# Editing an antibody Fv against Arabidopsis HUA2

The target is ENHANCER OF AG-4 protein 2 (HUA2) from Arabidopsis thaliana.

Target sequence: EAAISRDAFEGMLETLSRTRESIGRATRLAIDCAKYGLASEVVELLIRKLESESHFHRKVDLFFLVDSITQHSHSQKGIAGASYVPTVQAALPRLLGAAAPPGTGASDNRRKCLKVLKLWLERKVFPESLLRRYIDDIRASG

Starting Fv, with its heavy (H:) and light (L:) chains each numbered sequentially: VH: QVQLVESGGGLVKPGGSLRLSCAASGFTFSDYYMSWIRQAPGKGLEWVSYISSSGSTIYYADSVKGRFTISRDNAKSSLYLQMNSLRAEDTAVYYCARESLTDEYNPWEGYFDYWGQGTLVTVSS VL: DIQMTQSPSSLSASVGDRVTITCQASQDISNYLNWYQQKPGKAPKLLIYDASNLKTGVPSRFSGSGSGTDFTFTISGLQPEDIATYYCQQYDNLPLTFGGGTKVEIK

In silico complex, binder last:
């Protein structure tokens, strides 16, 4: 059951697109994986997928999936132990480093990631001091 | 078919209060961010407030902050705007608007794809 | 607050004409700009989102372009049913703000 959920999520990532339907399906699969205690494995898969992705627009698709998973987990407060929030928080340096790299080709990536970080700050998804450091880091790299 | 129907507009004296309602049908109301947007007679559009799908995130324009309260009842598919300490400059048609349903995923909200026909609020002595 | 400056405030054109409306943001808003049409006595209707994407069902004579601070909305062949006021709207930052509108009339 756990391996089936992880395999379904991994397969969904291969066809992920920036549509509400695609990101919604992948998010539901990720939440199911967390019910089996696989949140860390899902986040590691997302990191590896982001790091190996050569197309900047695909990096945005993957990071928007991270946002969708994080916000669903944050809003569902009743399952804190299965929450993606602490796992994503620990992974933010690698997630952002891959999704919003320095350089002229990724200026749109950095802008979109900054908007997501500002939204997370506004919604108190993560500690303010942490988010402000990442916001400052991305601004400095551009 | 998506429908948004505003009600509760009318004539009110400065300093008075009014509560607007918006009845939604034809879609799953609890999935969508909702806004109030107003238009003074002969003037342009001004965003007033929005509320997230769960009701946990709310923002107000500075011109109404502290005087207006947006709320929603997802069980009744209804959006509300409580307007207190009304001023002449609050005179406008008030529209209820739904976040647009586009193909593209967007973490933040800013599209308004369906609007009600509006309800007129007149603030006059 | 991000100010959105639309020009012209009004225009008259003949059926079949190309109509161009501009919108300028007071700061870089990337492509986070929408265009709405409001016919007399009616609620606004979304035509274009993210500067250049036509909403499903919107006629292809409508188009948008631009990024950063300068945006353009075009009607390639004006039709009688296009009599309306057109508004741009940014969503890069709160508060959400609209341009002042452009009233389009037929000569």
């Amino acid at each position: 059951e756990a391996a089936i959920s992880r395999d379904a999520f991994e397969g969904m990532l291969e066809t992920l697109s920036r549509t509400r339907e695609s990101i919604g399906r992948a998010t539901r699969l990720a939440i199911d994986c967390a019910k089996y205690g696989l949140a860390s494995e899902v986040v590691e898969l997302l990191i590896r997928k982001l790091e190996s992705e050569s197309h900047f627009h695909r990096k945005v698709d993957l990071f928007f999936l991270v946002d969708s998973i994080t916000q669903h987990s944050h809003s569902q407060k009743g399952i804190a132990g299965a929450s993606y929030v602490p796992t994503v928080q620990a992974a933010l340096p690698r997630l952002l480093g891959a999704a919003a790299p320095p350089g002229t080709g990724a200026s749109d990536n950095r802008r979109k990631c900054l908007k997501v970080l500002k939204l997370w700050l506004e919604r108190k998804v993560f500690p303010e001091s942490l988010l402000r450091r990442y916001i400052d880091d991305i601004r400095a790299s551009g | 078919q998506v429908q948004l129907v505003e009600s509760g507009g009318g004539l009110v004296k400065p300093g008075g209060s009014l509560r607007l309602s918006c009845a939604a049908s034809g879609f799953t109301f609890s999935d969508y961010y909702m806004s109030w947007i107003r238009q003074a007679p002969g003037k342009g559009l001004e965003w007033v407030s929005y509320i997230s799908s769960s009701g946990s995130t709310i923002y107000y324009a500075d011109s109404v902050k502290g005087r207006f309260t947006i709320s929603r009842d997802n069980a009744k598919s209804s959006l509300y705007l409580q307007m207190n300490s009304l001023r002449a400059e609050d005179t406008a048609v008030y529209y209820c608007a739904r976040e647009s349903l586009t193909d593209e995923y967007n973490p933040w909200e800013g599209y308004f794809d369906y609007w009600g026909q509006g309800t007129l609020v007149t603030v006059s002595s | 607050d991000i100010q959105m400056t639309q020009s012209p405030s009004s225009l008259s054109a003949s059926v079949g004409d190309r109509v161009t409306i501009t919108c300028q943001a007071s700061q870089d808003i990337s492509n986070y700009l929408n265009w709405y049409q409001q016919k007399p006595g009616k609620a606004p209707k979304l035509l274009i989102y993210d500067a250049s994407n036509l909403k499903t069902g919107v006629p292809s004579r409508f188009s948008g372009s631009g990024s950063g601070t300068d945006f353009t909305f075009t009607i390639s062949g004006l039709q009688p049913e296009d009599i309306a006021t057109y508004y741009c709207q940014q969503y890069d930052n709160l508060p959400l703000t609209f341009g002042g509108g452009t009233k389009v009339e037929i000569k």

All structures and binding outcomes here come from computed models of the complex, not from measurements.

## Design 1: H:E109S + L:L96W

Removing an acid from CDR-H3 with H:E109S and enlarging a CDR-L3 side chain with L:L96W leaves predicted binding as poor as before. Neither this design nor the starting Fv can be placed reliably on the target, so there are no contacts to compare. The start remains the parent sequence.

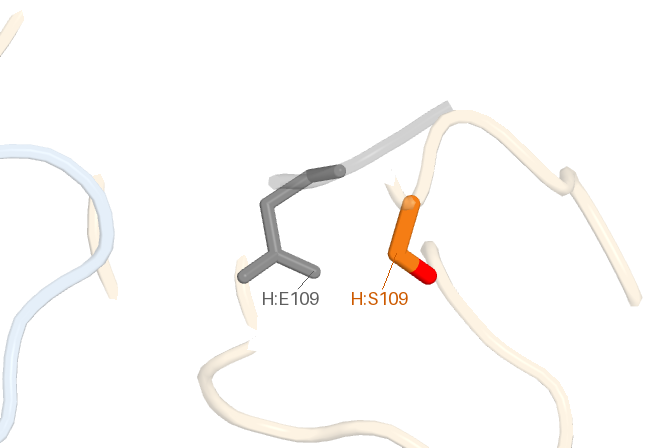
H:E109S with the old binder laid onto the new pose, the old side chain gray and the new one orange; target residues, blue in close-ups, are too distant to appear. These views use one predicted model apiece and draw its polar contacts as dashes; the discussion ignores those that don't recur across predictions.

## Design 2: H:D31S + H:T57D + H:E109S

The calculation is indifferent to H:D31S + H:T57D + H:E109S. These edits take acids out of CDR-H1 and CDR-H3 and put one into CDR-H2, but the Fv still has no dependable orientation, and the parent sequence stands.

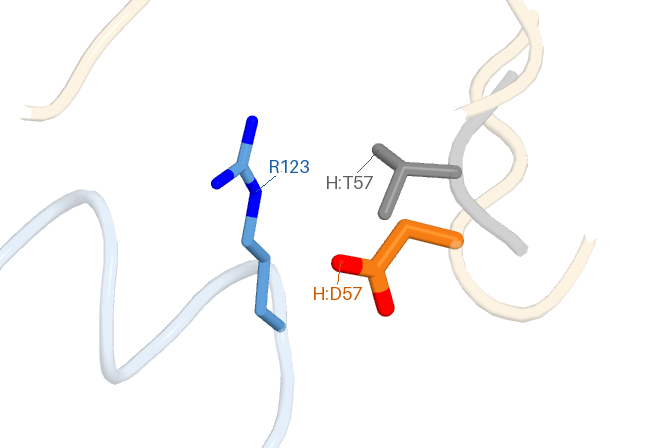
H:T57D is shown with target Arg123.

## Design 3: H:E109S

On its own, H:E109S makes no difference to predicted binding. Trading this CDR-H3 glutamate for a small, neutral serine leaves the placement just as uncertain, and the edit is dropped.

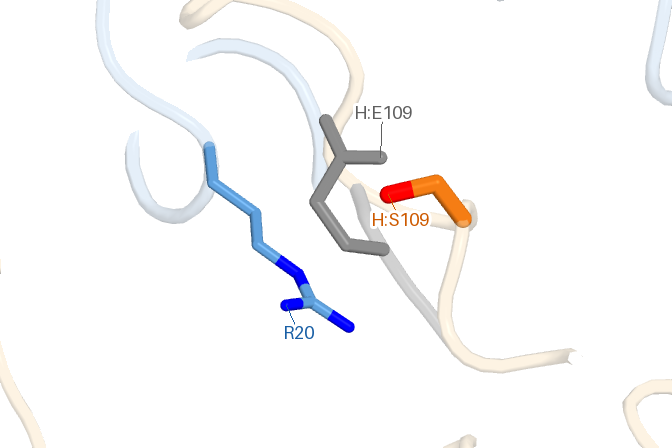
H:E109S appears with target Arg20, the old binder overlaid on the new pose.

## Design 4: H:E109S + H:Y111A + H:Y114I

With H:E109S + H:Y111A + H:Y114I, the modelled complex stays equally poor. CDR-H3 loses a charge and two aromatic rings without finding a trustworthy binding mode, so little can be learned about those side chains. None of the edits is kept.

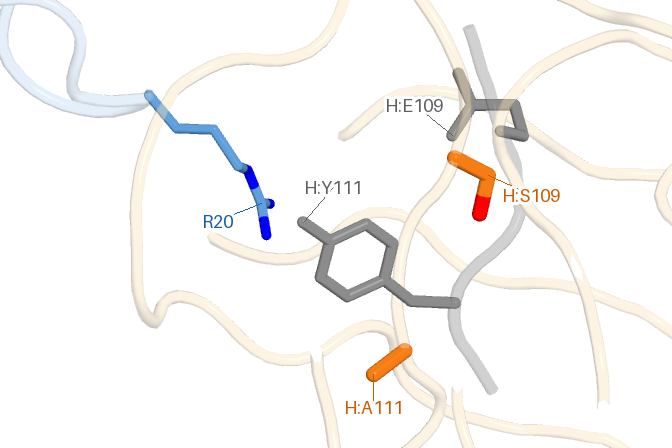
H:E109S and H:Y111A are drawn with target Arg20.

## Design 5: H:T57Y + L:S30E

The pair H:T57Y + L:S30E is predicted to improve binding greatly. The Fv now adopts a defined pose, in which H:Tyr57 of CDR-H2 hydrogen-bonds to target His74 and rests against His74, Ser75 and Arg123, all in target helices. Tyrosine reaches farther than threonine and offers both a broad ring and a hydroxyl, which suits this polar surface.

In CDR-L1, L:Glu30 only grazes target Arg111, although its negative charge may help near a basic residue. The contacts suggest a larger role for the tyrosine, but the edits are not tested separately. Both enter the new parent sequence.

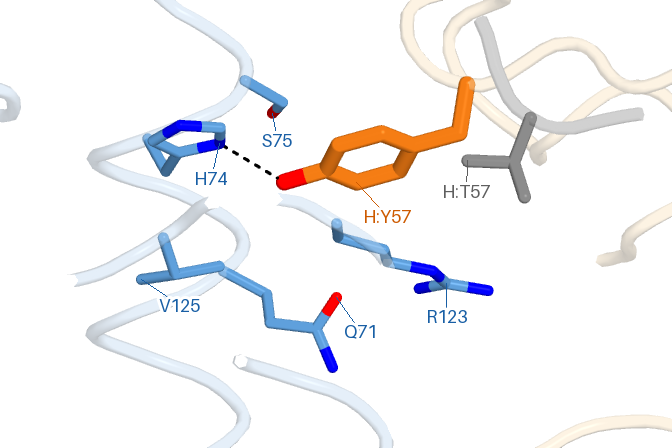
H:T57Y is shown among target Gln71, His74, Ser75, Arg123 and Val125.

## Design 6: H:D103R + L:E30D

The calculation disfavors H:D103R + L:E30D. Position H:103 in CDR-H3 forms a main-chain hydrogen bond with the backbone of target Arg20, and this survives the charge reversal. The shorter L:Asp30 makes fuller contact with target Arg111 than the glutamate does.

Neither local change explains the result. Elsewhere, H:Tyr59 gains contact with target Arg123, while H:Trp108 leaves target Phe64, Lys112 and Val116 for Leu119. That tryptophan rearrangement may be the cost. The parent sequence is retained.

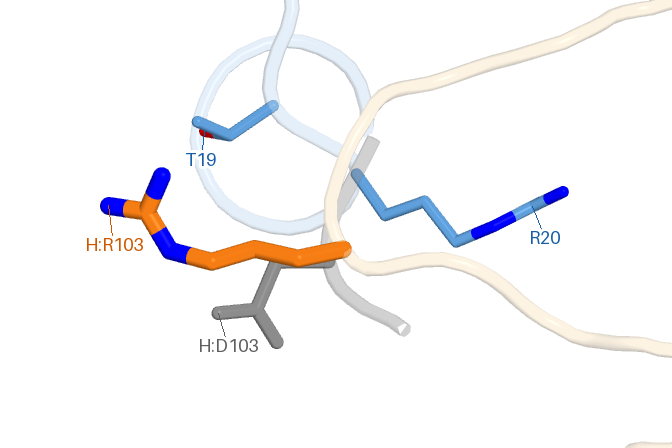
H:D103R appears beside target Thr19 and Arg20.

## Design 7: H:Y57D + H:E109S + L:E30S

The modelled interface deteriorates sharply with H:Y57D + H:E109S + L:E30S. The Fv takes a different pose: where H:Tyr57 lies against target His74, Ser75 and Arg123, H:Asp57 meets Thr19 and the backbone of Arg20 instead. Position H:109, previously without a steady partner, bonds through its backbone to target Arg20, and L:Ser30 bonds to target Gln76.

New hydrogen bonds need not mean a better complex. This design removes both side chains introduced in design 5, which probably costs it that pose, and it is set aside.

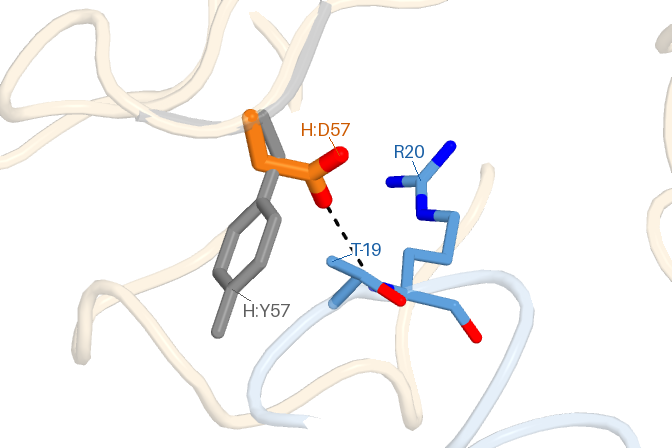
H:Y57D is shown with target Thr19 and Arg20, the old binder superimposed on the new pose.

## Design 8: H:S56E + H:E109S + L:E30S

Together, H:S56E + H:E109S + L:E30S are predicted to destabilize the complex severely. In the parent sequence, H:Ser56 of CDR-H2 nestles against target Ser75 and hydrogen-bonds to its backbone; glutamate hardly contacts it. H:Ser109 and L:Ser30 only brush target Arg20 and Arg111, respectively.

The pose shifts, H:Tyr57 loses its packing against target His74 and Ser75, and L:Leu94 parts from target Glu122. Glutamate may be too long for the serine's place, though the other edits could share the blame. All are discarded.

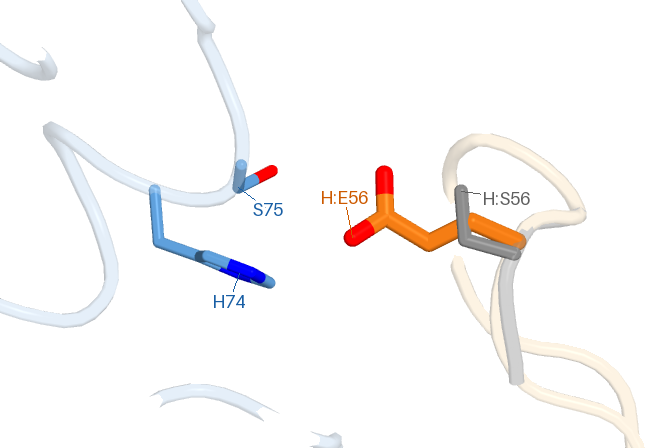
H:S56E is drawn with target His74 and Ser75, the old binder laid onto the new pose.

## Design 9: H:D103R + L:L94R

The calculation favors H:D103R + L:L94R. In CDR-L3, leucine can only lean against target Glu122, whereas L:Arg94 keeps that contact and adds a salt bridge, apparently tolerating the like charge of nearby target Arg123. H:Arg103 preserves the backbone bond to target Arg20.

Elsewhere, H:Tyr50 gains a hydrogen bond to target Glu122 and L:Asp92 a salt bridge to target Lys115, while H:Tyr57 and H:Pro107 lose contact with target Ser75 and Val116, respectively. The new charge pair at L:94 is a plausible explanation, but no design isolates it. Both edits are carried forward.

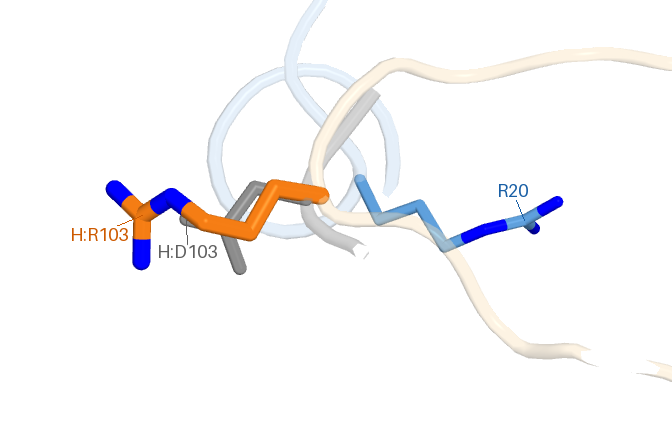
H:D103R is shown next to target Arg20.

## Design 10: H:P107M

H:P107M is predicted to impair binding. This CDR-H3 proline sits against target Phe64, and methionine extends the contact to Lys115 and Leu119. However, neighboring H:Trp108 exchanges target Phe64 for Leu119, and H:Tyr33 loses its hold on target Arg123, even as H:Tyr57 gains contacts.

Proline's compact, rigid ring may shape the loop in a way that flexible methionine cannot. The parent sequence keeps its proline.

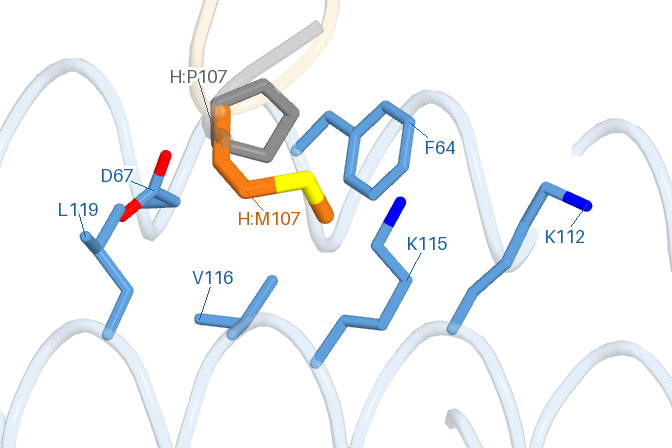
H:P107M appears among target Phe64, Asp67, Lys112, Lys115, Val116 and Leu119.

## Design 11: L:N93D

L:N93D is predicted to stabilize the complex slightly. The CDR-L3 asparagine merely skims target Lys115, while aspartate, similar in shape but negatively charged, forms a salt bridge with target Lys118. H:Tyr57 also regains target Ser75 and bonds to the backbone of Gln71.

Surface salt bridges compete with water, which may be why the gain is small. The edit joins the parent sequence.

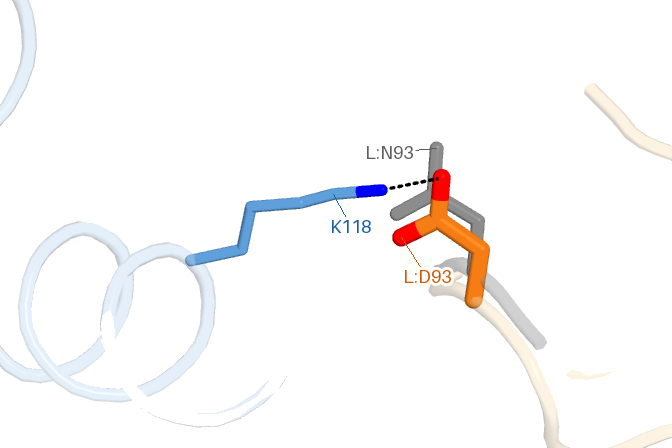
L:N93D is shown with target Lys118.

## Design 12: H:Y57W + H:E109S + L:E30D

The combination H:Y57W + H:E109S + L:E30D is strongly disfavored by the calculation. H:Trp57 still lies against target His74 and Arg123, but lacks the tyrosine's hydrogen bonds to Gln71 and His74 and its contact with Ser75. H:Ser56 also lets go of target Ser75, and H:Tyr59 of target Glu122.

L:Asp30 retains the salt bridges that glutamate now makes with target Arg111 and Lys112, though it loses the packing against Arg111. H:Ser109 gives up only a glancing contact with target Arg20. The losses cluster in CDR-H2, suggesting that the bulkier ring fits poorly, without proving it responsible. The parent sequence stands.

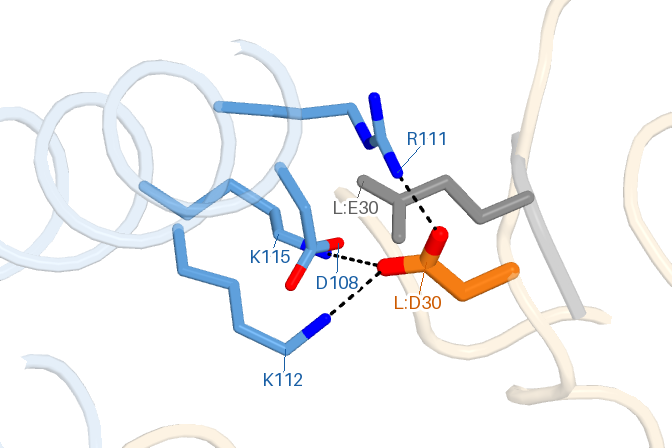
L:E30D is drawn with target Asp108, Arg111, Lys112 and Lys115.

## Design 13: L:E30Y

With L:E30Y alone, the modelled interface deteriorates. Tyrosine stays against target Arg111 and replaces a like-charge encounter with target Asp108 by a hydrogen bond, but forfeits the salt bridges to Arg111 and Lys112. Although L:Asp92 picks up a bridge to target Arg111, H:Leu101 loses target Arg20, and H:Trp108 moves from target Phe64 and Lys112 to Leu119.

On balance, this mostly basic patch seems to prefer glutamate, which stays in the parent sequence.

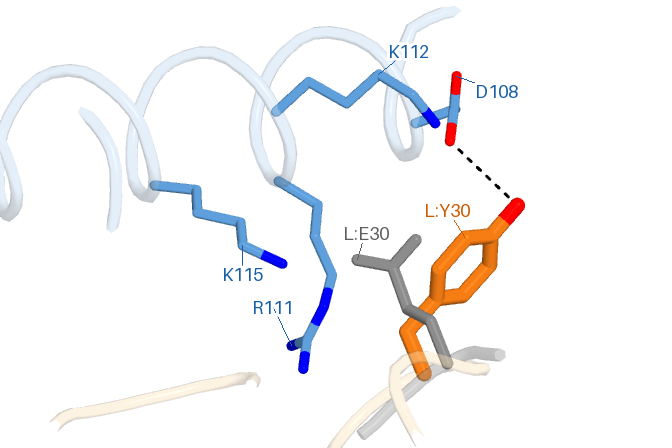
L:E30Y appears with target Asp108, Arg111, Lys112 and Lys115.

## Design 14: H:D31Y

H:D31Y leaves predicted binding essentially unchanged. Neither aspartate nor tyrosine at this CDR-H1 position contacts the target consistently. Changes elsewhere appear to cancel: for example, L:Tyr32 gains a hydrogen bond to the backbone of target Arg111, while L:Asp28 loses its salt bridge to that residue. The edit is not adopted.

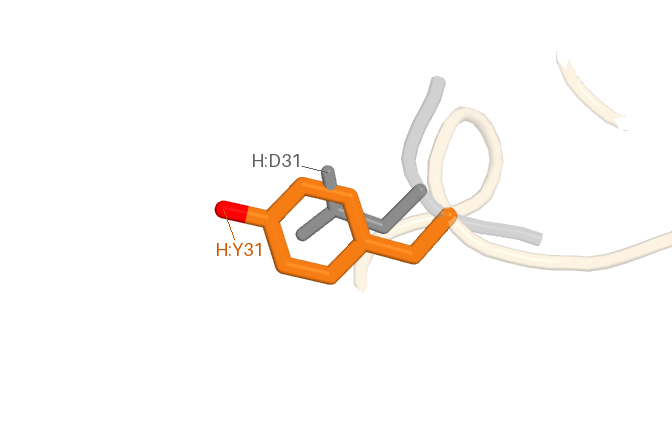
H:D31Y is shown with no target residue near enough to draw.

## The final design and what HUA2 wants from a binder

Design 11 is the best overall and is predicted to bind far better than the start, with a confidently modelled interface. It carries H:T57Y + H:D103R + L:S30E + L:N93D + L:L94R.

Final sequence: VH: QVQLVESGGGLVKPGGSLRLSCAASGFTFSDYYMSWIRQAPGKGLEWVSYISSSGSYIYYADSVKGRFTISRDNAKSSLYLQMNSLRAEDTAVYYCARESLTREYNPWEGYFDYWGQGTLVTVSS VL: DIQMTQSPSSLSASVGDRVTITCQASQDIENYLNWYQQKPGKAPKLLIYDASNLKTGVPSRFSGSGSGTDFTFTISGLQPEDIATYYCQQYDDRPLTFGGGTKVEIK

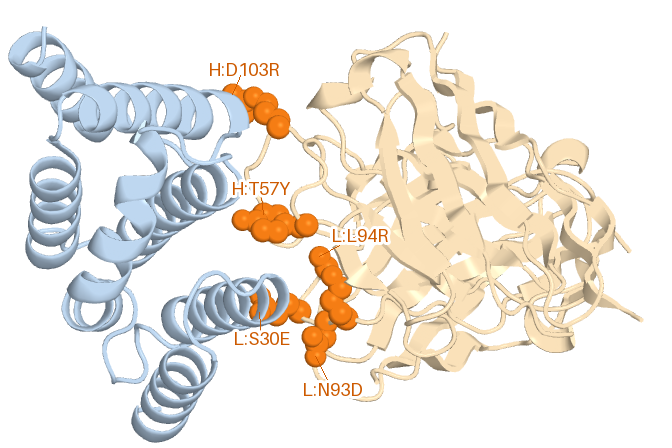
The whole final complex shows the target in pale blue and the binder in pale orange, with side chains that differ from the start as orange spheres.

The predictions favor a heavy chain that supplies shape and hydrogen bonds. Near target Gln71, His74 and Ser75, that means a small polar residue at H:56 and tyrosine at H:57, with H:Tyr33, H:Tyr50 and H:Tyr59 covering target Glu122 and Arg123. CDR-H3 pairs its backbone with target Arg18 and Arg20, and the bond at H:103 forms with either charge. H:Tyr105, H:Pro107 and H:Trp108 gather their rings around target Phe64, and H:Tyr105 also hydrogen-bonds to target Asp67 and Ser68.

From the light chain, the models favor complementary charge. Acids at L:28, L:30, L:92 and L:93 face target Arg111, Lys112, Lys115 and Lys118, with glutamate the best-supported choice at L:30, while arginine at L:94 meets target Glu122.

Single edits argue against methionine at H:107 and tyrosine at L:30. Combined edits caution, less directly, against glutamate at H:56 and aspartate or tryptophan at H:57. The predictions also favor leaving H:Trp108 in place: each design that shifts it from target Phe64 to Leu119 is disfavored, even when the edited residue gains contacts of its own.